# Swapping side chains in a minibinder against a Eubacterium protein

The target was a protein annotated as a predicted transcriptional regulator from Eubacterium sp. CAG:841, possibly a single domain of it.

Target sequence: MLIIKDLRKQKKLSQQQVSEQLGITRVALSHYETGKREPNLRMLQKLSEFYNVSIDYIITGKDFIKSER

Starting binder sequence: MSERILRMIEKLSAEEAFEAAKSLLRKWEENPKLAEEQAGIFIALIQKAFAKTEGDPEKEREYNEGIAAFIRLIRKAKAQQ

A model of the two together, with the target as the first chain:
Amino acid sequence: MLIIKDLRKQKKLSQQQVSEQLGITRVALSHYETGKREPNLRMLQKLSEFYNVSIDYIITGKDFIKSER
Amino acid sequence: MSERILRMIEKLSAEEAFEAAKSLLRKWEENPKLAEEQAGIFIALIQKAFAKTEGDPEKEREYNEGIAAFIRLIRKAKAQQ
């Protein structure tokens, strides 16, 4: 799940700021970003809505939607 | 993803969508690199199944197990590169 760490840094947000918006602890967000914990579908939906990217992009790191259009 | 595939997914029940998603996972066990290429289809199927739950925690757990299996396949595919 390293792509969500990159997305956070692109927006210049701290883990604390993002975790507060997602309704989780900063430690939980850190574990998602490092891959120590896998997000469930509801968490993936929250990440997708917050960063405005598709769930498949979050998981694969590849933007197949652009190449399919 | 083609308009035809999207229309097919829209017409599926939650159970049908999840069965289709499980079928994809079985296919990808034999060829994990296809999982990356077809990730959008799998996610659309799981989201369809999930959206039709009425907050049933057992169905949500089952669907999340499918998500976890998919993530493991993607990791396996990337490790083989």
């Amino acid at each position: 799940m390293l792509i969500i760490k990159d997305l956070r840094k692109q927006k210049k947000l701290s883990q604390q700021q993002v975790s507060e918006q997602l309704g989780i602890t900063r430690v939980a967000l850190s574990h998602y970003e490092t891959g120590k914990r896998e997000p469930n579908l509801r968490m993936l939906q929250k990440l997708s809505e917050f960063y405005n990217v598709s769930i498949d992009y979050i998981i694969t790191g590849k933007d197949f939607i652009k190449s399919e259009r | 993803m083609s308009e035809r595939i999207l229309r097919m997914i829209e017409k599926l029940s939650a159970e049908e969508a999840f069965e289709a998603a499980k079928s994809l996972l079985r296919k990808w066990e034999e060829n994990p690199k296809l999982a990356e290429e077809q990730a959008g289809i799998f996610i659309a199927l799981i989201q369809k199944a999930f959206a039709k739950t009425e907050g049933d925690p057992e169905k949500e757990r089952e669907y999340n197990e499918g998500i976890a299996a998919f993530i493991r396949l993607i990791r396996k595919a990337k490790a083989q590169q």

All structures and binding outcomes here were computed, with no measured affinities behind them.

## Ala14 to Pro, Glu37 to Gln, Lys59 to Leu, Ile67 to Thr

Relative to the template (the best design so far, here the starting binder), predicted binding deteriorated sharply with these four swaps. Only Ile67, on binder helix 4, had reached the target, brushing its Pro39, Leu41 and Leu44, and the variant could not be placed reliably. Threonine may have been too polar for that greasy patch, or proline may have disrupted helix 2.

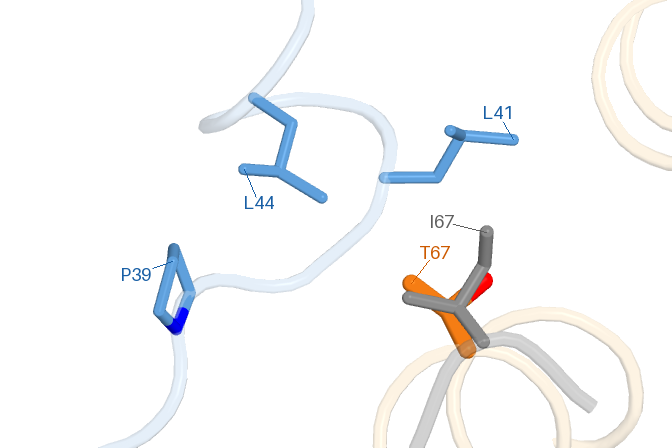
Ile67 to Thr beside target Pro39, Leu41 and Leu44, with the old side chain gray, the new one orange and target residues blue. The close-ups each come from a single predicted structure, whose polar contacts are dashed; the description keeps to bonds found in a majority of the models.

## Glu36 to Asp, Ile71 to Val

For this pair, the model expected binding to fall steeply. Binder Glu36 had formed a salt bridge with target Lys62, and Ile71 had rested against target Glu38 and Ile59. Each swap kept the chemistry but removed a carbon, so lost reach could explain why no convincing complex remained.

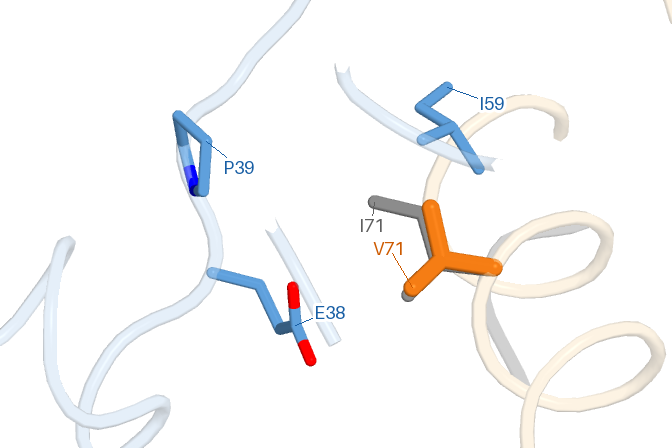
Ile71 to Val near target Glu38, Pro39 and Ile59.

## Met1 to Lys, Glu36 to Met, Phe70 to Tyr, Ile71 to Lys

Placed in the template, these swaps seemed highly unfavorable to predicted binding. Binder Met1 had no lasting contact to lose, but Met36 gave up the charge that paired with target Lys62. Phe70 and Ile71 had both covered target Ile59, and bringing a hydroxyl and a charge to that nonpolar side chain may have helped leave the binding mode unresolved.

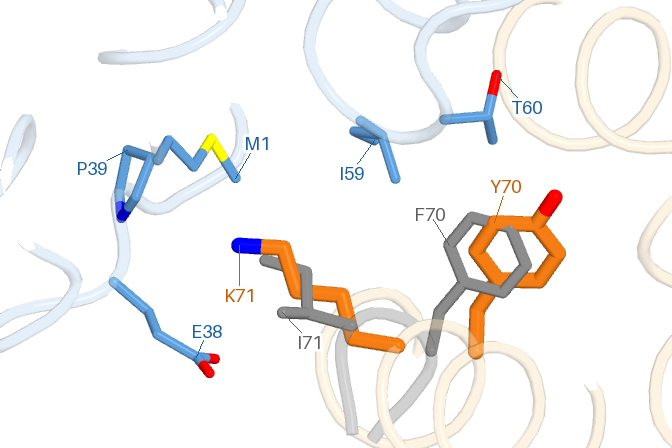
Ile71 to Lys and Phe70 to Tyr near target Glu38, Ile59 and Thr60.

## Glu36 to Asp, Ala39 to Leu, Phe50 to Glu

Predicted binding deteriorated badly with this set, leaving no dependable pose. Binder Phe50 had lain against target Leu41 and Arg42, and although glutamate might suit the arginine, it would cover the leucine poorly. Leu39 also added bulk close to target Asp56 and Thr60, and the acid at 36 was shortened again, so the cause was ambiguous.

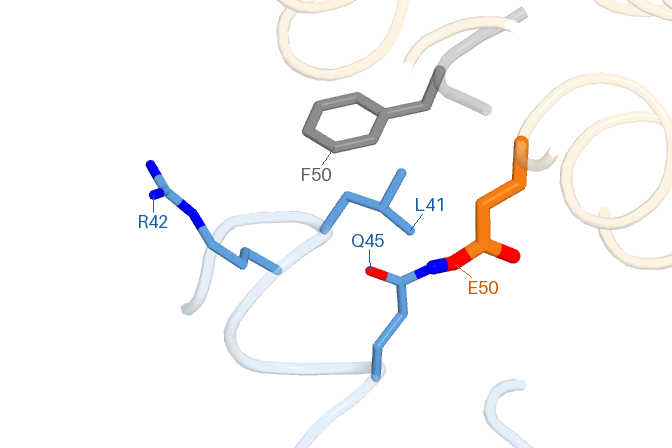
Phe50 to Glu beside target Leu41, Arg42 and Gln45.

## Glu36 to Ile, Phe50 to Leu, Asn64 to Asp, Ile71 to Met

For these four swaps, the model expected binding to rise, and the variant became the template. Three kept their partners. Leu50 sat against target Leu41 and Arg42, and Met71 against target Glu38 and Ile59. Asp64 still met target Asn40 and hydrogen-bonded to the backbone of target Leu41. Ile36 lost the salt bridge and only grazed target Thr60 and Lys62.

The contacts did not explain the gain. Aspartate may have accepted the backbone hydrogen bond more strongly, or flexible methionine may have fitted better than branched isoleucine.

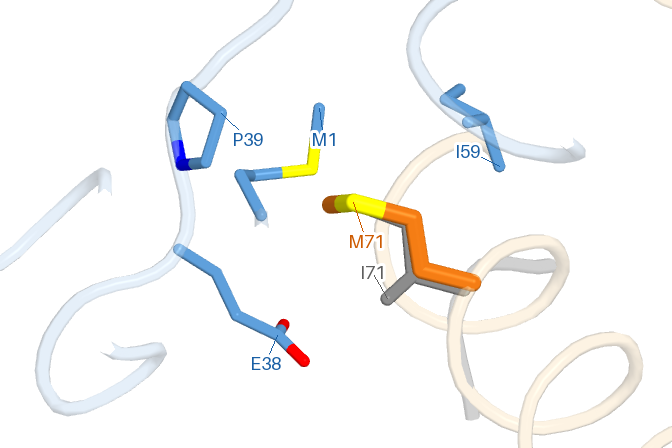
Ile71 to Met among target Met1, Glu38, Pro39 and Ile59.

## Phe70 to Met, Met71 to His

In the new template, this pair appeared strongly unfavorable to modelled binding. Both binder positions had packed against target Ile59, and afterward the binder's placement was uncertain. Losing the broad phenyl ring while adding a polar imidazole next door probably weakened that hydrophobic cover.

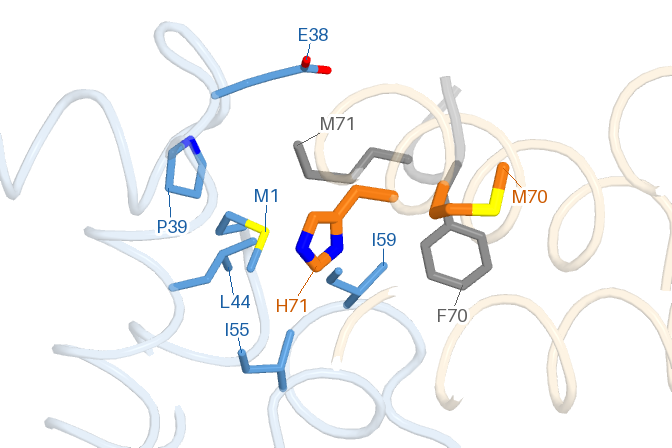
Met71 to His and Phe70 to Met, laid onto the earlier design's pose, near target Glu38, Leu44, Ile55 and Ile59.

## Gly40 to Glu, Asp64 to His, Ala68 to Ser, Ile74 to Leu

Against the template, computed binding deteriorated severely here, and no trustworthy complex emerged. Binder Gly40 had sat close to target Asp56, where glutamate risked both crowding and charge repulsion. His64 may have broken the hydrogen bond to the target's Leu41 backbone. The milder changes, Ser68 by target Glu38 and Leu74 by target Ile59 and Thr60, could also have contributed.

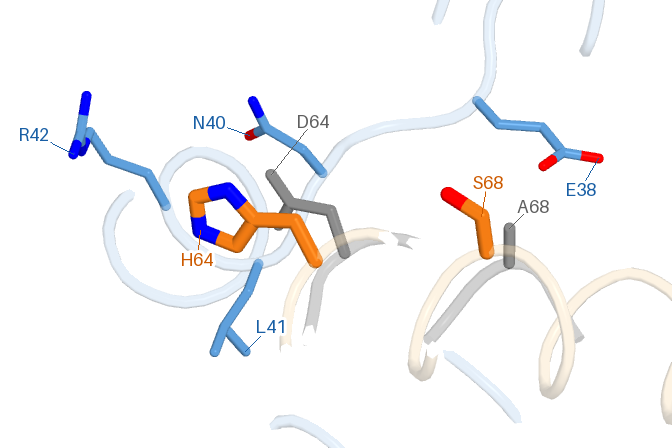
Asp64 to His and Ala68 to Ser near target Glu38, Asn40, Leu41 and Arg42.

## Glu60 to Asp, Lys78 to Arg

For these two swaps, the model expected binding to fall a long way. Binder Glu60 had paired with target Arg42, while Lys78 had lain along target Thr60 and hydrogen-bonded to its backbone. Both charges were preserved, yet the pose became unreliable, suggesting that length or shape mattered at one or both sites.

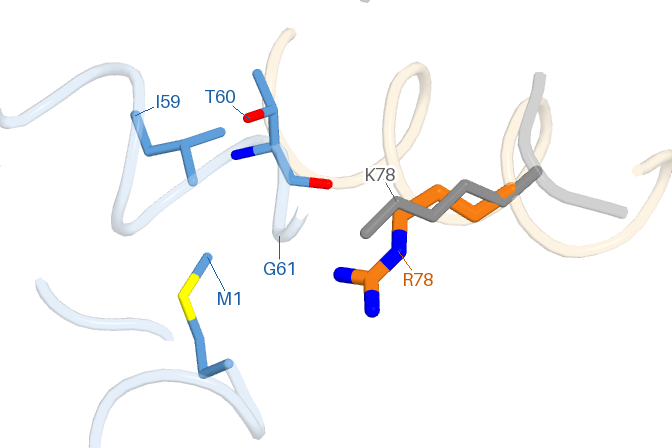
Lys78 to Arg near target Met1, Ile59, Thr60 and Gly61.

## Ile36 to Glu, Gln47 to Glu

These swaps seemed favorable to predicted binding, and both were carried forward. Restoring binder Glu36 turned a glancing contact into packing and a salt bridge with target Lys62. Glu47 kept glutamine's contact with target Ile55 and added a hydrogen bond to target Gln45. Each acid thus found a polar partner, and either could have driven the gain.

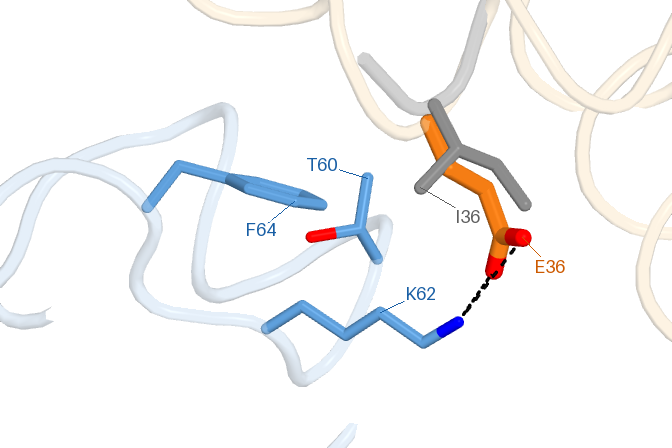
Ile36 to Glu beside target Thr60, Lys62 and Phe64.

## Ile46 to Thr, Leu50 to Met, Gly55 to Thr, Lys78 to Arg

Relative to the updated template, predicted binding deteriorated greatly, with no clear docking arrangement. Binder Ile46 and Leu50 had both covered target Leu41, which a smaller, polar threonine would probably shield less well. Arg78 again replaced the lysine bonded to the target's Thr60 backbone. Gly55 had no regular target contact, though its loop may have needed glycine's flexibility.

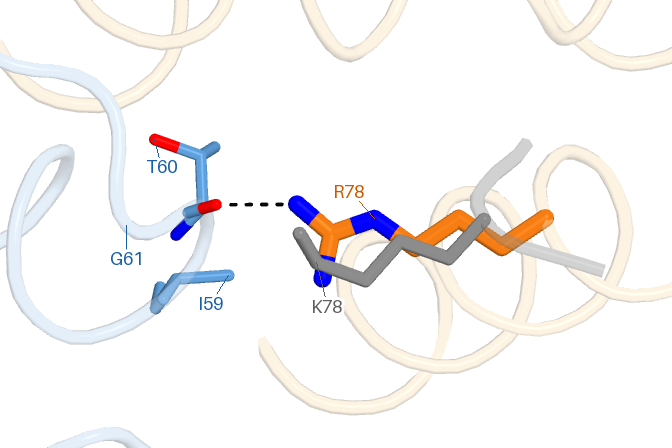
Lys78 to Arg beside target Ile59, Thr60 and Gly61.

## Glu3 to Lys, Glu36 to Ile

For this pair, the model expected binding to fall sharply and could not settle on a pose. Binder Glu3, on helix 1, had made no persistent contact, so losing the bridge from Glu36 to target Lys62 was the obvious suspect. However, an earlier template had tolerated Ile36, so either its cost depended on the surrounding sequence or the charge reversal at position 3 mattered too.

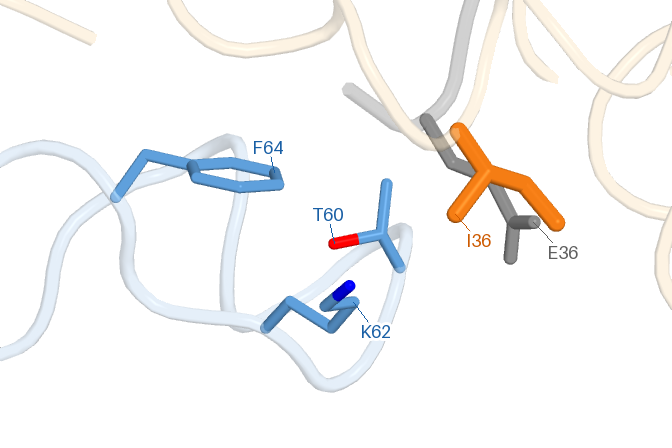
Glu36 to Ile near target Thr60, Lys62 and Phe64.

## Glu37 to Asp, Leu50 to Met, Glu54 to Arg, Phe70 to Ile

Together these swaps looked very unfavorable to computed binding, and the complex was poorly defined. Glu54, in a binder loop, had formed a salt bridge with target Arg42, so arginine likely replaced attraction with repulsion. The other swaps altered packing on target Leu41 (Met50) and Ile59 (Ile70), plus a faint contact with target Phe64 (Asp37).

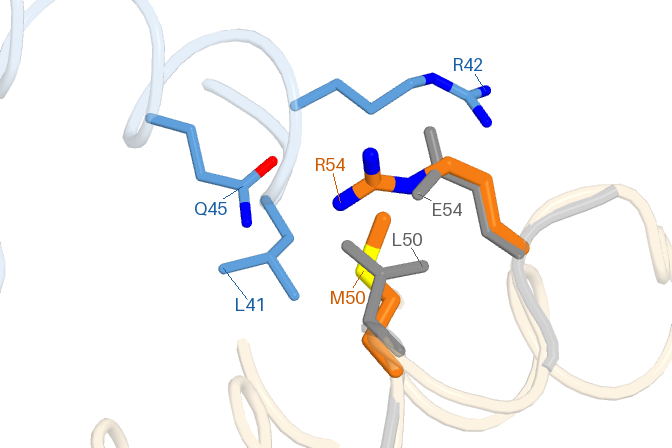
Leu50 to Met and Glu54 to Arg near target Leu41, Arg42 and Gln45.

## Glu36 to Lys, Glu37 to Ile, Asp64 to Asn, Phe70 to Leu

Modelled binding deteriorated heavily with this set, and no credible pose was found. Binder Lys36 put a positive charge opposite target Lys62, and Leu70 removed the ring from target Ile59. Those seemed likelier causes than the others, since Glu37 had only skimmed target Phe64 and Asn64 had made the same contacts as aspartate in the starting binder.

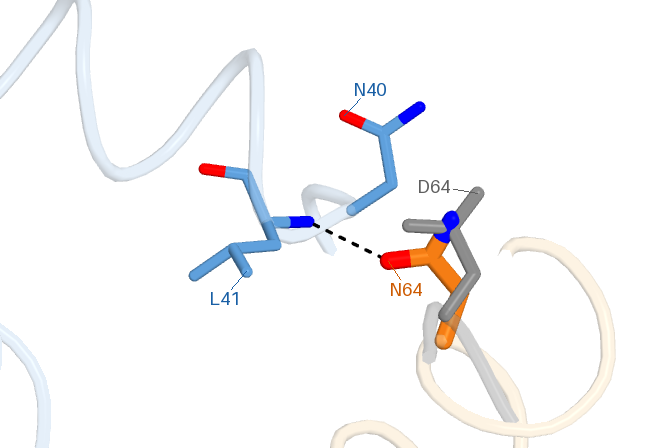
Asp64 to Asn beside target Asn40 and Leu41.

## Gly40 to Ala, Ile43 to Val, Ile46 to Leu

For these helix 3 swaps, the model expected binding to hold about level, and the template was kept. Ala40 brushed target Asp56 as glycine had, and Val43 retained the packing against target Ile55 and Asp56. Leu46 loosened its contact with target Leu41, while binder Ile67 gained packing against target Leu44. Small losses and gains may have cancelled.

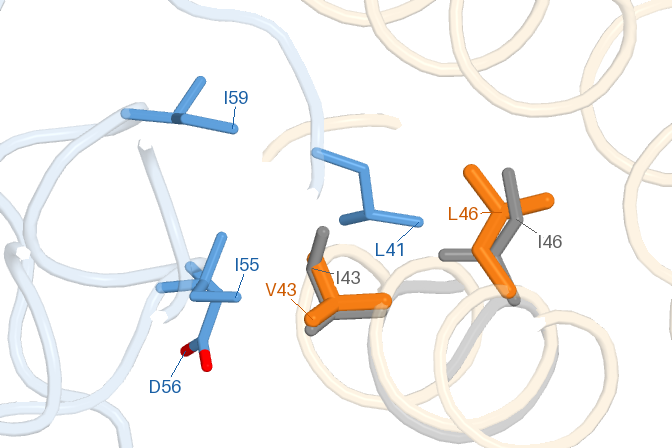
Ile43 to Val and Ile46 to Leu near target Leu41, Ile55, Asp56 and Ile59.

## Met8 to Arg, Gly40 to Ala, Ile74 to Val

Placed in the template, this trio appeared favorable to predicted binding, and all three swaps were adopted. The contacts offered no clear reason. Binder position 8 still had no stable target partner, Ala40 only grazed target Asp56, and Val74 met target Ile59 and Thr60 as isoleucine had. Alanine may have steadied helix 3, although the previous variant had carried it without a net gain.

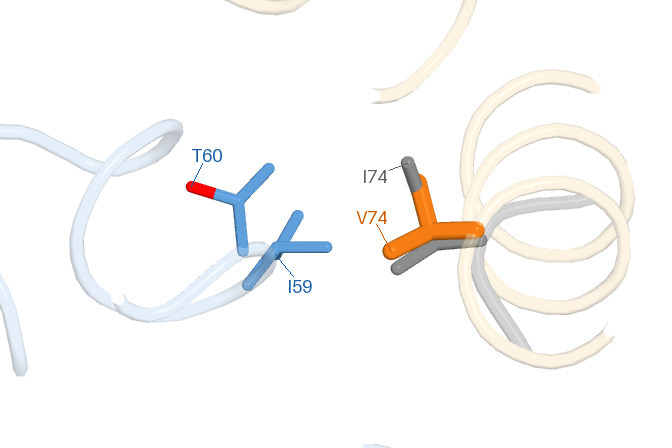
Ile74 to Val beside target Ile59 and Thr60.

## Glu36 to Tyr, Ala39 to Leu, Ala44 to Ser

Compared with that template, predicted binding deteriorated drastically, leaving the binder's position in doubt. Tyr36 could not replace the salt bridge to target Lys62, and Leu39 may have crowded target Asp56 and Thr60, which alanine had lightly touched. Binder Ala44 had no consistent contact. Both variants with Leu39 also changed Glu36, so those effects were never separated.

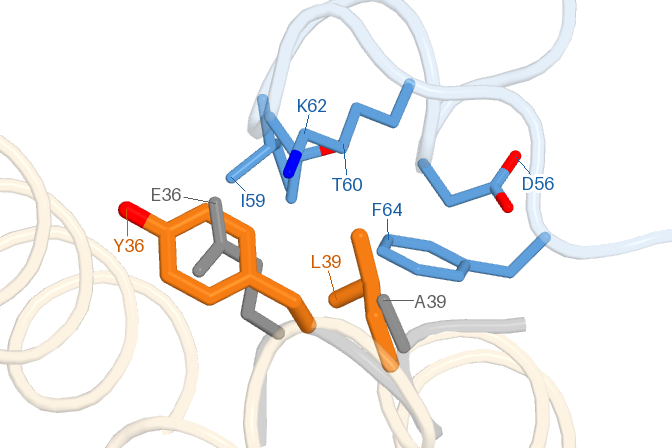
Glu36 to Tyr and Ala39 to Leu near target Asp56, Thr60, Lys62 and Phe64.

## Ile67 to Val, Phe70 to Tyr, Arg75 to Lys

For these helix 4 swaps, the model expected binding to fall. Val67 still packed against target Leu41, and Tyr70 against target Ile59, but Lys75 scarcely reached target Glu38, with which arginine had formed a salt bridge. That lost bridge was the most visible explanation, though the smaller valine or added hydroxyl may have shared the cost.

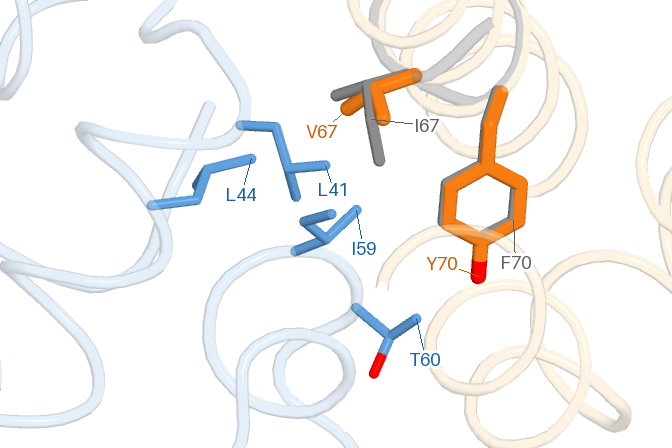
Ile67 to Val and Phe70 to Tyr near target Leu41, Leu44, Ile59 and Thr60.

## The resulting design

The best design was the variant that added Met8 to Arg, Gly40 to Ala and Ile74 to Val. It inherited Gln47 to Glu, Phe50 to Leu, Asn64 to Asp and Ile71 to Met. Its predicted binding was far better than the starting binder's, with a confidently modelled interface.

Final binder sequence: MSERILRRIEKLSAEEAFEAAKSLLRKWEENPKLAEEQAAIFIALIEKALAKTEGDPEKEREYDEGIAAFMRLVRKAKAQQ

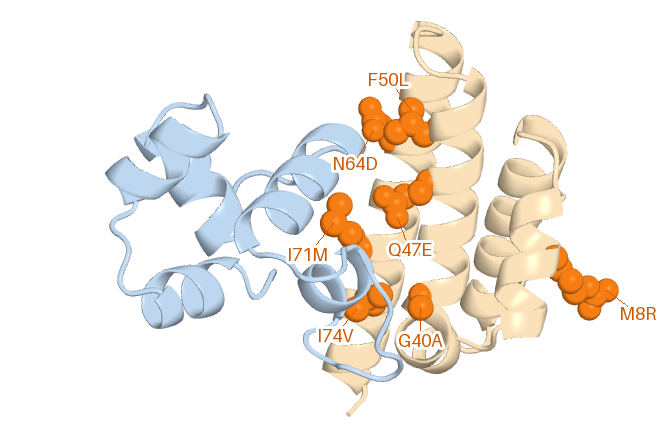
The whole final complex, with the target pale blue, the binder pale orange and side chains that differ from the start as orange spheres.

## What this target wanted from a binder

The predictions favored a hydrophobic center on binder helices 3 and 4. Ile46, Leu50 and Ile67 covered target Leu41, while Phe70, Met71 and Val74 covered target Ile59. Isoleucine or valine at 43 met target Ile55.

Around that center, they favored matched charges: binder Glu36 with target Lys62, Glu54 and Glu60 with target Arg42, and Arg75 with target Glu38. Binder Asp64 and Lys78 hydrogen-bonded to the target backbone at Leu41 and Thr60 respectively, and Glu47 to target Gln45.

They disfavored variants with polar groups in the center, large side chains at binder positions 39 or 40, or shortened or charge-reversed salt bridge partners. Even Lys78 to Arg appeared only in variants predicted to bind much worse. Because swaps always came in groups, these patterns were better supported than any verdict on a single residue.